# Edits to a nanobody designed against a DUF2524 domain-containing protein

Target, a DUF2524 domain-containing protein from Bacillaceae: MATRQSVENCLQQCEEVLRIASDEYTQGAKQEHYNDESYIEAQGLLQTAANEIETLVASGNLQQREQLKLMRNQIQQMQHNMIVLNR

Starting nanobody, numbered sequentially along the chain: QVQLQESGGGLVQAGGSLRLSCAASGRTRILQMVGWFRQAPGKEREFVTAITLLGGITNYADSVKGRFTISRDNAKNTAYLQMNSLKPEDTAVYYCAGAYSFLSVAIESFQYWGQGTQVTVSS

Predicted structure:
Amino acid sequence: MATRQSVENCLQQCEEVLRIASDEYTQGAKQEHYNDESYIEAQGLLQTAANEIETLVASGNLQQREQLKLMRNQIQQMQHNMIVLNR
Amino acid sequence: QVQLQESGGGLVQAGGSLRLSCAASGRTRILQMVGWFRQAPGKEREFVTAITLLGGITNYADSVKGRFTISRDNAKNTAYLQMNSLKPEDTAVYYCAGAYSFLSVAIESFQYWGQGTQVTVSS
């Protein structure tokens, strides 16, 4: 069901989402009164990416599933970091 | 903090062509996909087409395949909808939409919407 192209595209898109979220996380760590809206938007991007990975994980071959699971772990770690910082 | 503005709508005879534009402004980096929906009088808003920011992957509703083409100019933050071989059934308000999603084209996946532009196709 998952094509090689669709998995590669998902992984590339997720890397961009991680870069956006990492930039927002870094700005939040540096500034006490950072713009909450941009931070919340980045959290939304991460959750959307996590959901989209799940649509592909079940239908991938062994290598594709491992790549997707590794990306999922990176996204989940960033989600955790952003929650802990915003406490 | 993304604003979307459509342009290019109008009245055209059946068989004709129109090109719609959707200019995005503001914090456009967060958009992963831009698309078009349309709403005919008395009907629900329906998906027409979408394109991903990265990779340029397109998706088309069956009713427009082969007639409509979506494209994007990343340098201008603008998406285009080329509509050829227009039919009276294509008459609708066309909405540009932006999403955090890059796989799902469900209407609920689109967070940002333009005001809409009217396309009227006469017999």

All structures and effects on binding described here were predicted by computation, and none was measured in a laboratory.

Design 1. Editing nanobody glutamine 32 to leucine (CDR1) and phenylalanine 102 to histidine (CDR3) made binding much less likely, by the model. Gln32 had rested on target Leu45, and Phe102 against Cys10, Gln13, Ala49 and Glu52. The variant could not be placed reliably. Polar histidine may have suited that partly nonpolar site poorly, but the edits were not separated, and neither was kept.

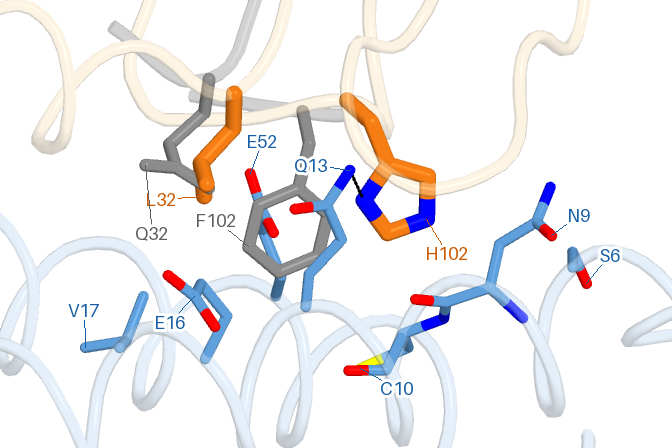
Phenylalanine 102 to histidine and glutamine 32 to leucine near target Cys10, Gln13 and Glu52, with old side chains gray, new ones orange and target residues blue. Here and below, any dashes link polar atoms that lie close in one sampled model; the description keeps to bonds found in a majority of the models.

Design 2. With leucine 103 edited to methionine in CDR3, the nanobody was predicted to be about as likely to bind as before. Methionine, similarly hydrophobic, lay against target Glu52 and Leu56 and preserved the backbone hydrogen bond to Glu52. Leucine was retained.

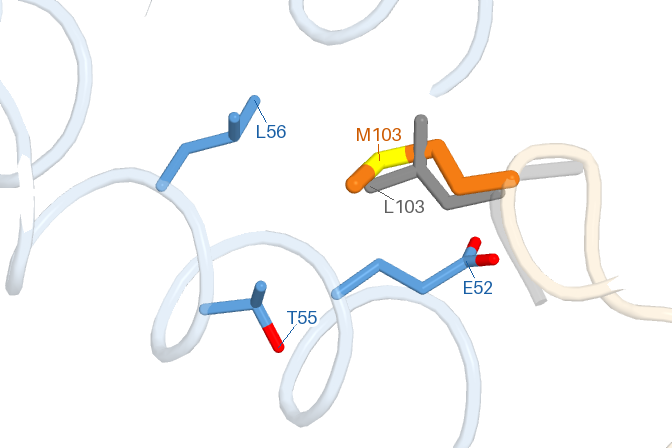
Leucine 103 to methionine beside target Glu52, Thr55 and Leu56.

Design 3. Serine 101 to glycine, in CDR3, left the modelled likelihood of binding essentially unchanged. Serine had hydrogen-bonded to target Glu52, whereas glycine only grazed Thr48 and Glu52. That bond seemed dispensable, perhaps because the backbone of residues 102 to 104 also held Glu52. The starting nanobody remained the best design so far.

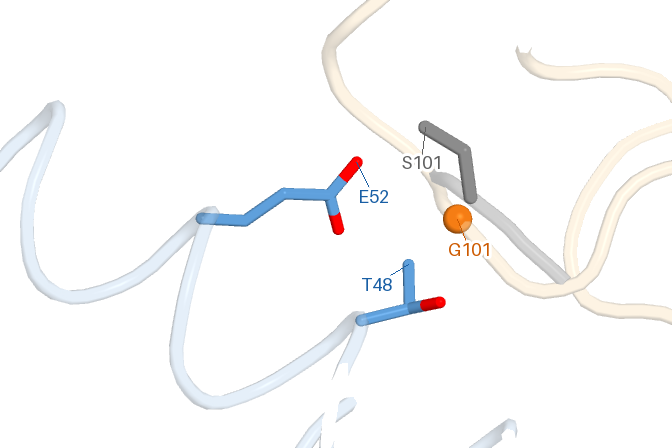
Serine 101 to glycine near target Thr48 and Glu52.

Design 4. Serine 101 to tryptophan with serine 104 to isoleucine gave a nanobody far less likely to bind, by the model. Both CDR3 serines had hydrogen-bonded to target Glu52, Ser104 through its backbone, and no dependable bound arrangement emerged without them. Either larger side chain may have crowded the loop against the helix. Both edits were discarded.

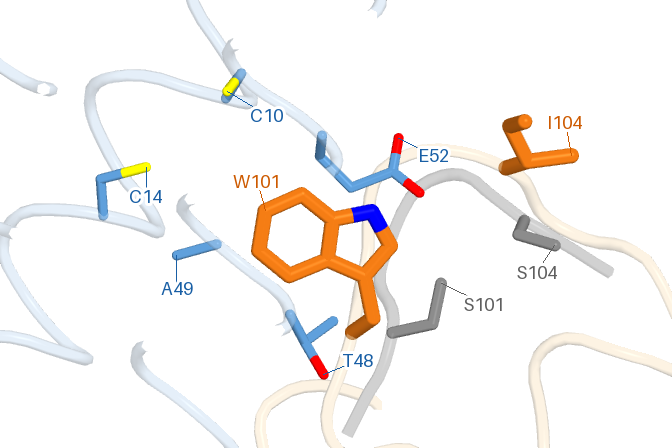
Serine 101 to tryptophan and serine 104 to isoleucine near target Thr48, Ala49 and Glu52.

Design 5. Tyrosine 100 to tryptophan with serine 101 to glycine, both in CDR3, made binding more likely in the model. The larger ring kept tyrosine's contacts with target Gly44, Leu45 and Thr48 and also reached Glu41, while Gly101 again gave up the bond to Glu52. Contacts shifted around target Asn9 and Gln13, and nanobody Arg29 lost its salt bridge to Asp23. Glycine alone had been neutral, but tryptophan was not tested without it, so the gain belonged to the pair. This became the best design so far.

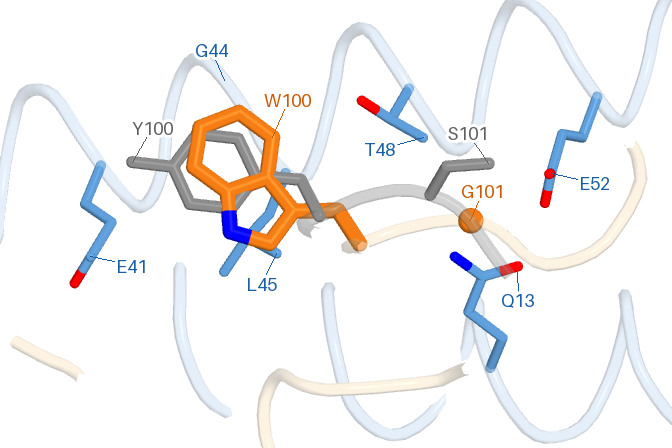
Tyrosine 100 to tryptophan and serine 101 to glycine with target Glu41, Gly44, Leu45, Thr48 and Glu52.

Design 6. After leucine 54 to glutamine (CDR2) and leucine 103 to tyrosine, the model rated binding much less likely. Leu54 had lain against target Asn9 and Gln12, and Leu103 against Glu52, Thr55 and Leu56. The variant's position was uncertain. Added polarity at 54 or a rigid ring at 103 could have spoiled the packing, and both leucines stayed.

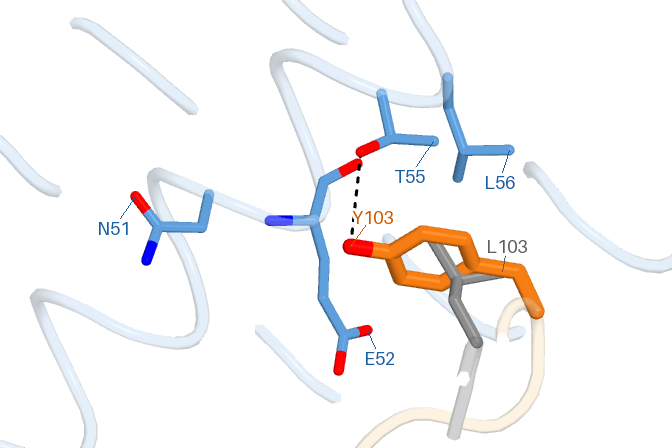
Leucine 103 to tyrosine beside target Glu52, Thr55 and Leu56.

Design 7. Arginine 29 to leucine, in CDR1, left the nanobody far less likely to bind, according to the model. Arg29 had formed a salt bridge with target Glu16, and the variant found no convincing placement. This lone edit suggested that the acidic patch around Glu16 and Asp23 favored a long, positively charged partner. Arginine was kept.

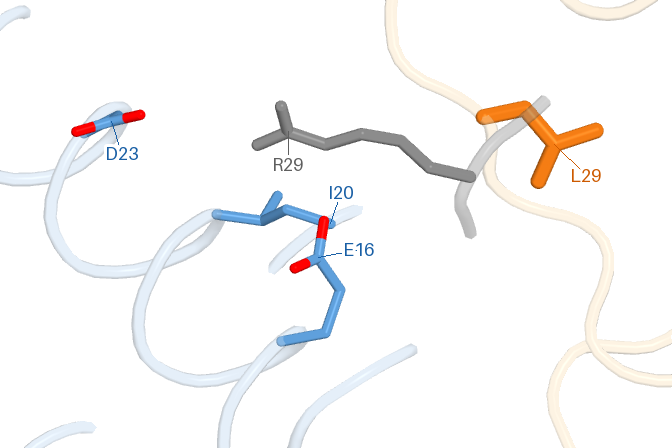
Arginine 29 to leucine near target Glu16, Ile20 and Asp23, with the variant laid onto the earlier design's pose.

Design 8. The edit glycine 55 to asparagine, in CDR2, was predicted to make binding more likely. Glycine had only brushed target Gln5 and Asn9, whereas asparagine hydrogen-bonded to Gln12 and Gln13. Amides can both donate and accept hydrogen bonds, which probably suited these glutamines. Nanobody Arg29 also regained its salt bridge to Asp23, although Leu54 lost a backbone bond to Asn9. The edit was carried forward.

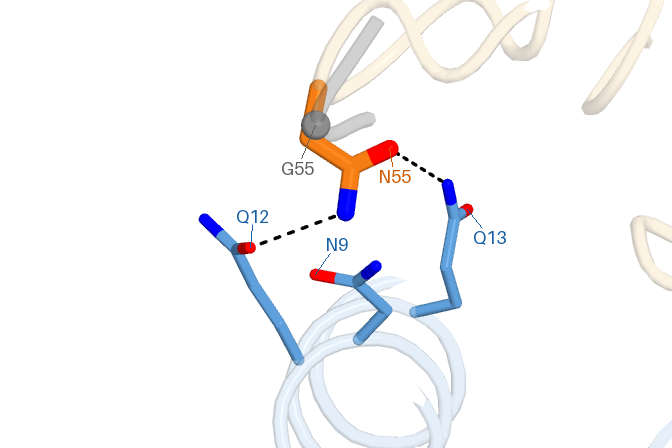
Glycine 55 to asparagine near target Asn9, Gln12 and Gln13, with the old binder laid onto the new pose.

Design 9. Glutamine 32 to arginine with isoleucine 57 to threonine (CDR2) produced a nanobody more likely to bind, by the model. Arg32 traded glutamine's packing on target Leu45 for light contact with Gln13, Glu16, Val17, Ile20 and Leu45. Thr57 hydrogen-bonded to Asn9, which isoleucine could only lean on. Nanobody Arg27 switched a salt bridge from Glu24 to Glu37, and Arg29 lost its bridge to Glu16. Positive charge may have suited this acidic face, but neither edit was isolated. Both entered the best design so far.

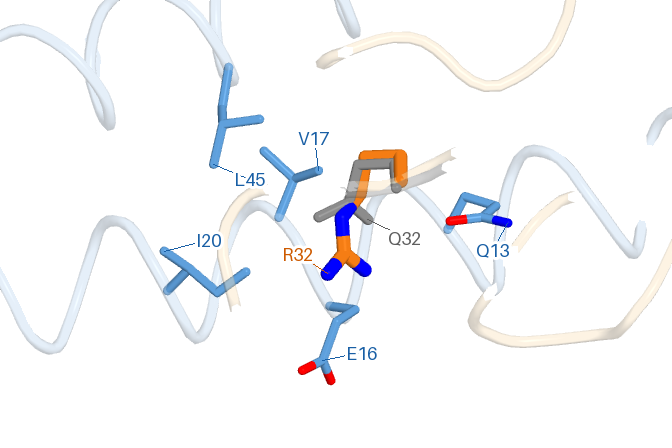
Glutamine 32 to arginine among target Gln13, Glu16, Val17, Ile20 and Leu45.

Design 10. When leucine 31 was edited to isoleucine in CDR1, the model judged binding more likely. Neither residue touched the target consistently, and the only new contact was between nanobody Leu54 and target Glu16. The contacts did not clearly explain the gain. Ile31 was adopted.

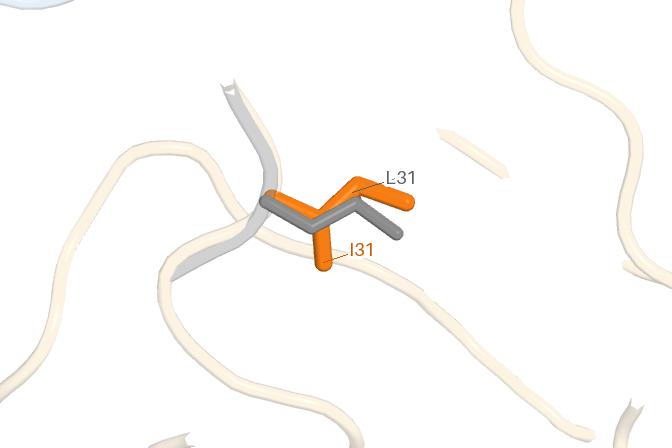
Leucine 31 to isoleucine, with no target residue close enough to be drawn.

Design 11. Leucine 54 to isoleucine with serine 104 to glycine made predicted binding much less likely. Ile54 still met target Gln13 and Glu16 but lost Gln12, and Gly104 no longer made the backbone bond to Glu52. Nanobody Asn55 also lost its bonds to Gln12 and Gln13, and Arg27 its bridge to Glu37. Altered branching at 54 or a looser backbone at 104 could have been responsible. Neither edit was kept.

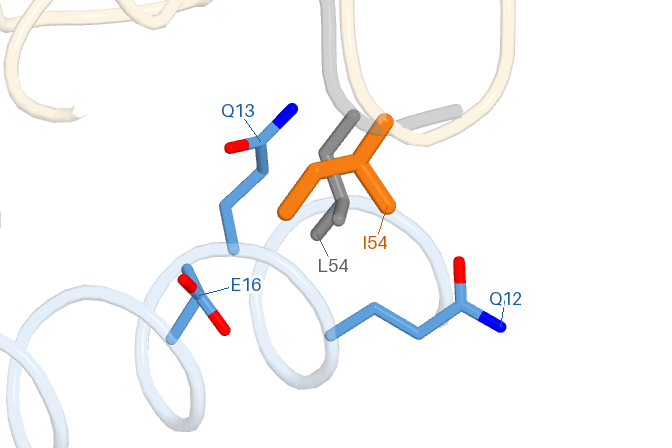
Leucine 54 to isoleucine beside target Gln12, Gln13 and Glu16.

Design 12. Arginine 27 to histidine (CDR1) with threonine 57 to tyrosine gave a design that was less likely to bind, by the model. Arg27 had formed salt bridges with target Glu37 and Glu41, while the shorter, mostly neutral histidine reached only Glu41, with a hydrogen bond. Tyr57 lay across Gln5, Glu8 and Asn9 and bonded to Glu8 instead of Asn9. Nanobody Arg29 swapped Asp23 for Glu24. Lost charge pairing was a plausible but unisolated cause, and the pair was dropped.

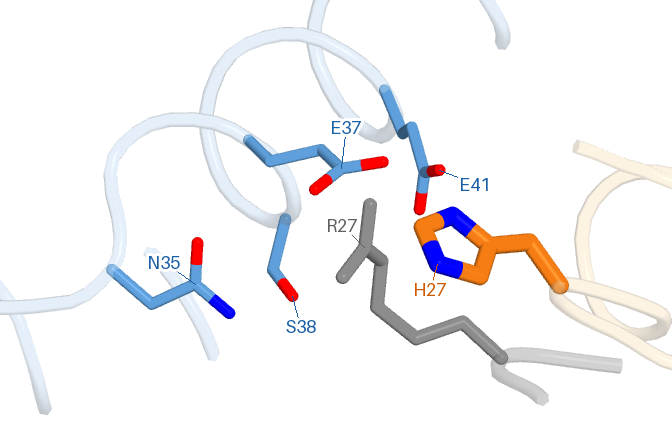
Arginine 27 to histidine near target Glu37, Ser38 and Glu41.

Design 13. With arginine 29 edited to tyrosine and leucine 54 to isoleucine, binding was far less likely in the model. Tyr29 still rested on target Ile20 but could not form the salt bridge to Asp23. Ile54 lost Glu16, and nanobody Asn55 lost its bonds to Gln12 and Gln13, as in design 11, suggesting that isoleucine disturbed its neighbor. Either edit could have contributed, and both were rejected.

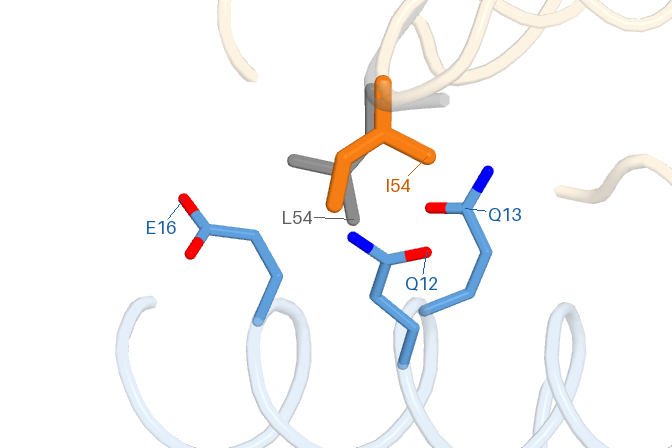
Leucine 54 to isoleucine with target Gln12, Gln13 and Glu16.

Design 14. Threonine 57 to isoleucine with tryptophan 100 to tyrosine, both reversions, left the nanobody about as likely to bind, by the model. Ile57 touched target Asn9 without a hydrogen bond, and Tyr100 lost Glu41 but still covered Gly44, Leu45 and Thr48. Neither lost interaction appeared essential. Design 10 remained the best design so far.

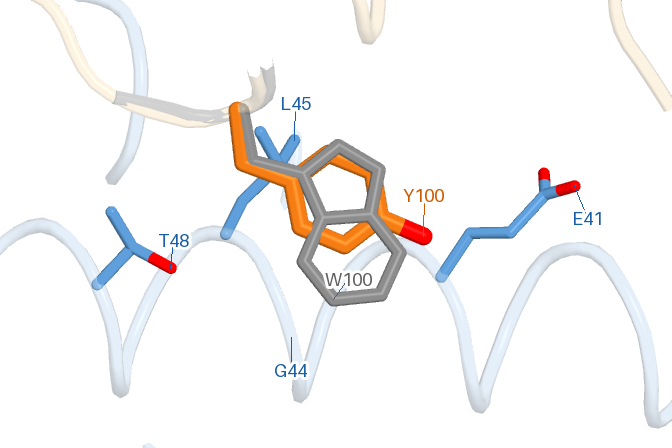
Tryptophan 100 to tyrosine near target Glu41, Gly44, Leu45 and Thr48.

Design 15. Editing phenylalanine 102 to tyrosine made the nanobody much less likely to bind in the prediction. Phe102 had nestled against target Cys10, Gln13 and Ala49, with its backbone bonded to Glu52, but the variant could not be docked with confidence. Tyrosine adds only a hydroxyl, so the site probably lacked room or a partner for a polar group, consistent with histidine in design 1. Phenylalanine stayed.

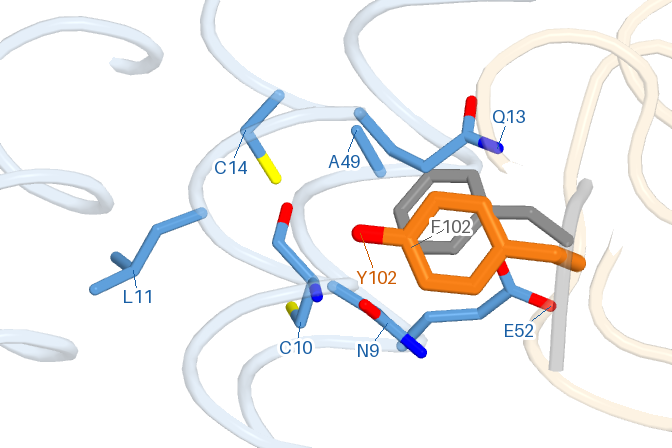
Phenylalanine 102 to tyrosine near target Cys10, Gln13, Cys14 and Ala49, with the variant laid onto the earlier design's pose.

Design 16. Leucine 103 to methionine, now made on design 10, had no appreciable effect on the predicted likelihood of binding. Methionine reproduced leucine's contacts with target Glu52 and Leu56, although nanobody Leu54 lost touch with Glu16. The site seemed to accept either aliphatic side chain, and leucine was left in place.

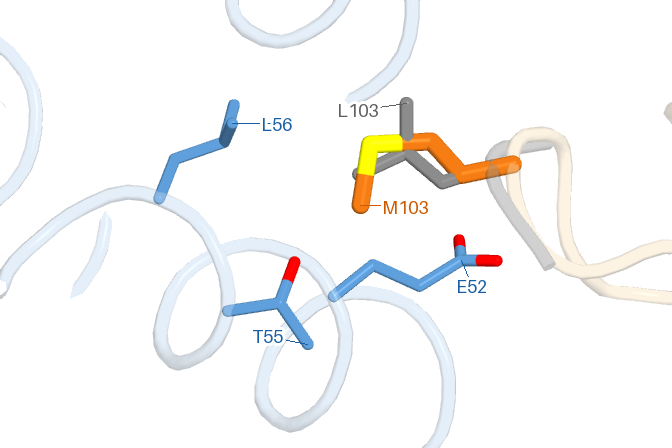
Leucine 103 to methionine against target Glu52, Thr55 and Leu56.

Design 17. Tryptophan 100 to tyrosine on its own left binding about equally likely, by the model. Only the contact with target Glu41 disappeared, and either ring covered Gly44, Leu45 and Thr48. Tryptophan's extra reach therefore seemed unnecessary by this stage and was an uncertain explanation for the gain in design 5. Trp100 was retained.

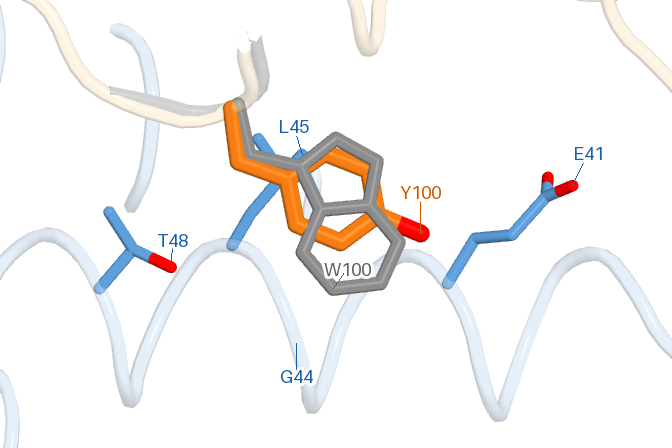
Tryptophan 100 to tyrosine over target Glu41, Gly44, Leu45 and Thr48.

Design 18. Asparagine 55 to arginine with leucine 103 to proline yielded a nanobody that the model found far less likely to bind. Asn55 had hydrogen-bonded to target Gln12 and Gln13, and Leu103 to Glu52 through its backbone. No reliable complex was obtained. Proline lacks the backbone NH for such a bond, and arginine may have been too long for its site. Neither edit was adopted.

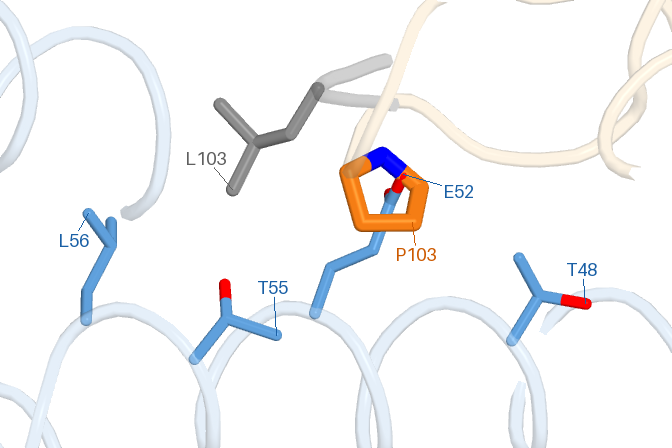
Leucine 103 to proline near target Glu52, Thr55 and Leu56, with the variant laid onto the earlier design's pose.

Design 10 was the best overall. By the model, it had a confidently predicted interface and was much more likely to bind than the start, from which it differed by Ile31, Arg32, Asn55, Thr57, Trp100 and Gly101.

Final nanobody: QVQLQESGGGLVQAGGSLRLSCAASGRTRIIRMVGWFRQAPGKEREFVTAITLLNGTTNYADSVKGRFTISRDNAKNTAYLQMNSLKPEDTAVYYCAGAWGFLSVAIESFQYWGQGTQVTVSS

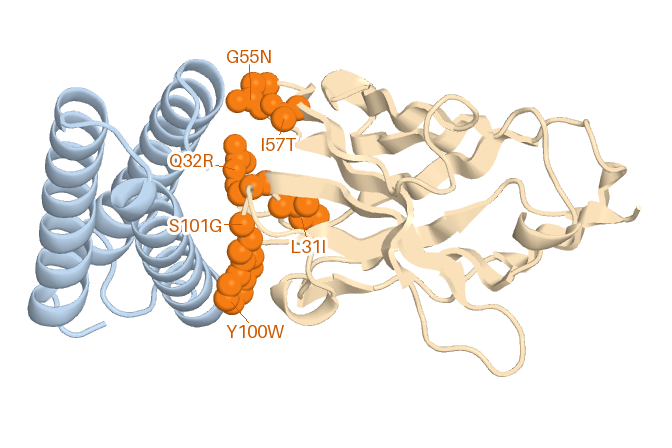
The whole final complex, with the target pale blue, the binder pale orange and side chains that differ from the start as orange spheres.

Against this largely helical, acidic surface, the predictions favored a CDR3 with phenylalanine at 102 against target Cys10, Gln13 and Ala49, leucine or methionine at 103 against Leu56, and tryptophan or tyrosine at 100 over Gly44, Leu45 and Thr48. Small residues flanked them at 101 and 104, and the backbone of 102 to 104 bonded to target Glu52. In CDR1, the predictions favored arginines at 27, facing target Glu37 and Glu41, and at 29, facing Asp23, with Ile30 and Arg32 resting on Leu45 and Ile31 helping without direct contact. In CDR2, they favored Leu54 and Asn55 against target Gln12 and Gln13, while 57 accepted threonine or isoleucine.

The clearest edits to avoid, by the model, were removing the charge at 29 and adding a hydroxyl at 102. Histidine at 27 or 102, glutamine or isoleucine at 54, arginine at 55, tryptophan at 101, tyrosine or proline at 103 and replacement of Ser104 were also disfavored, but only in paired edits, so their individual costs remained uncertain.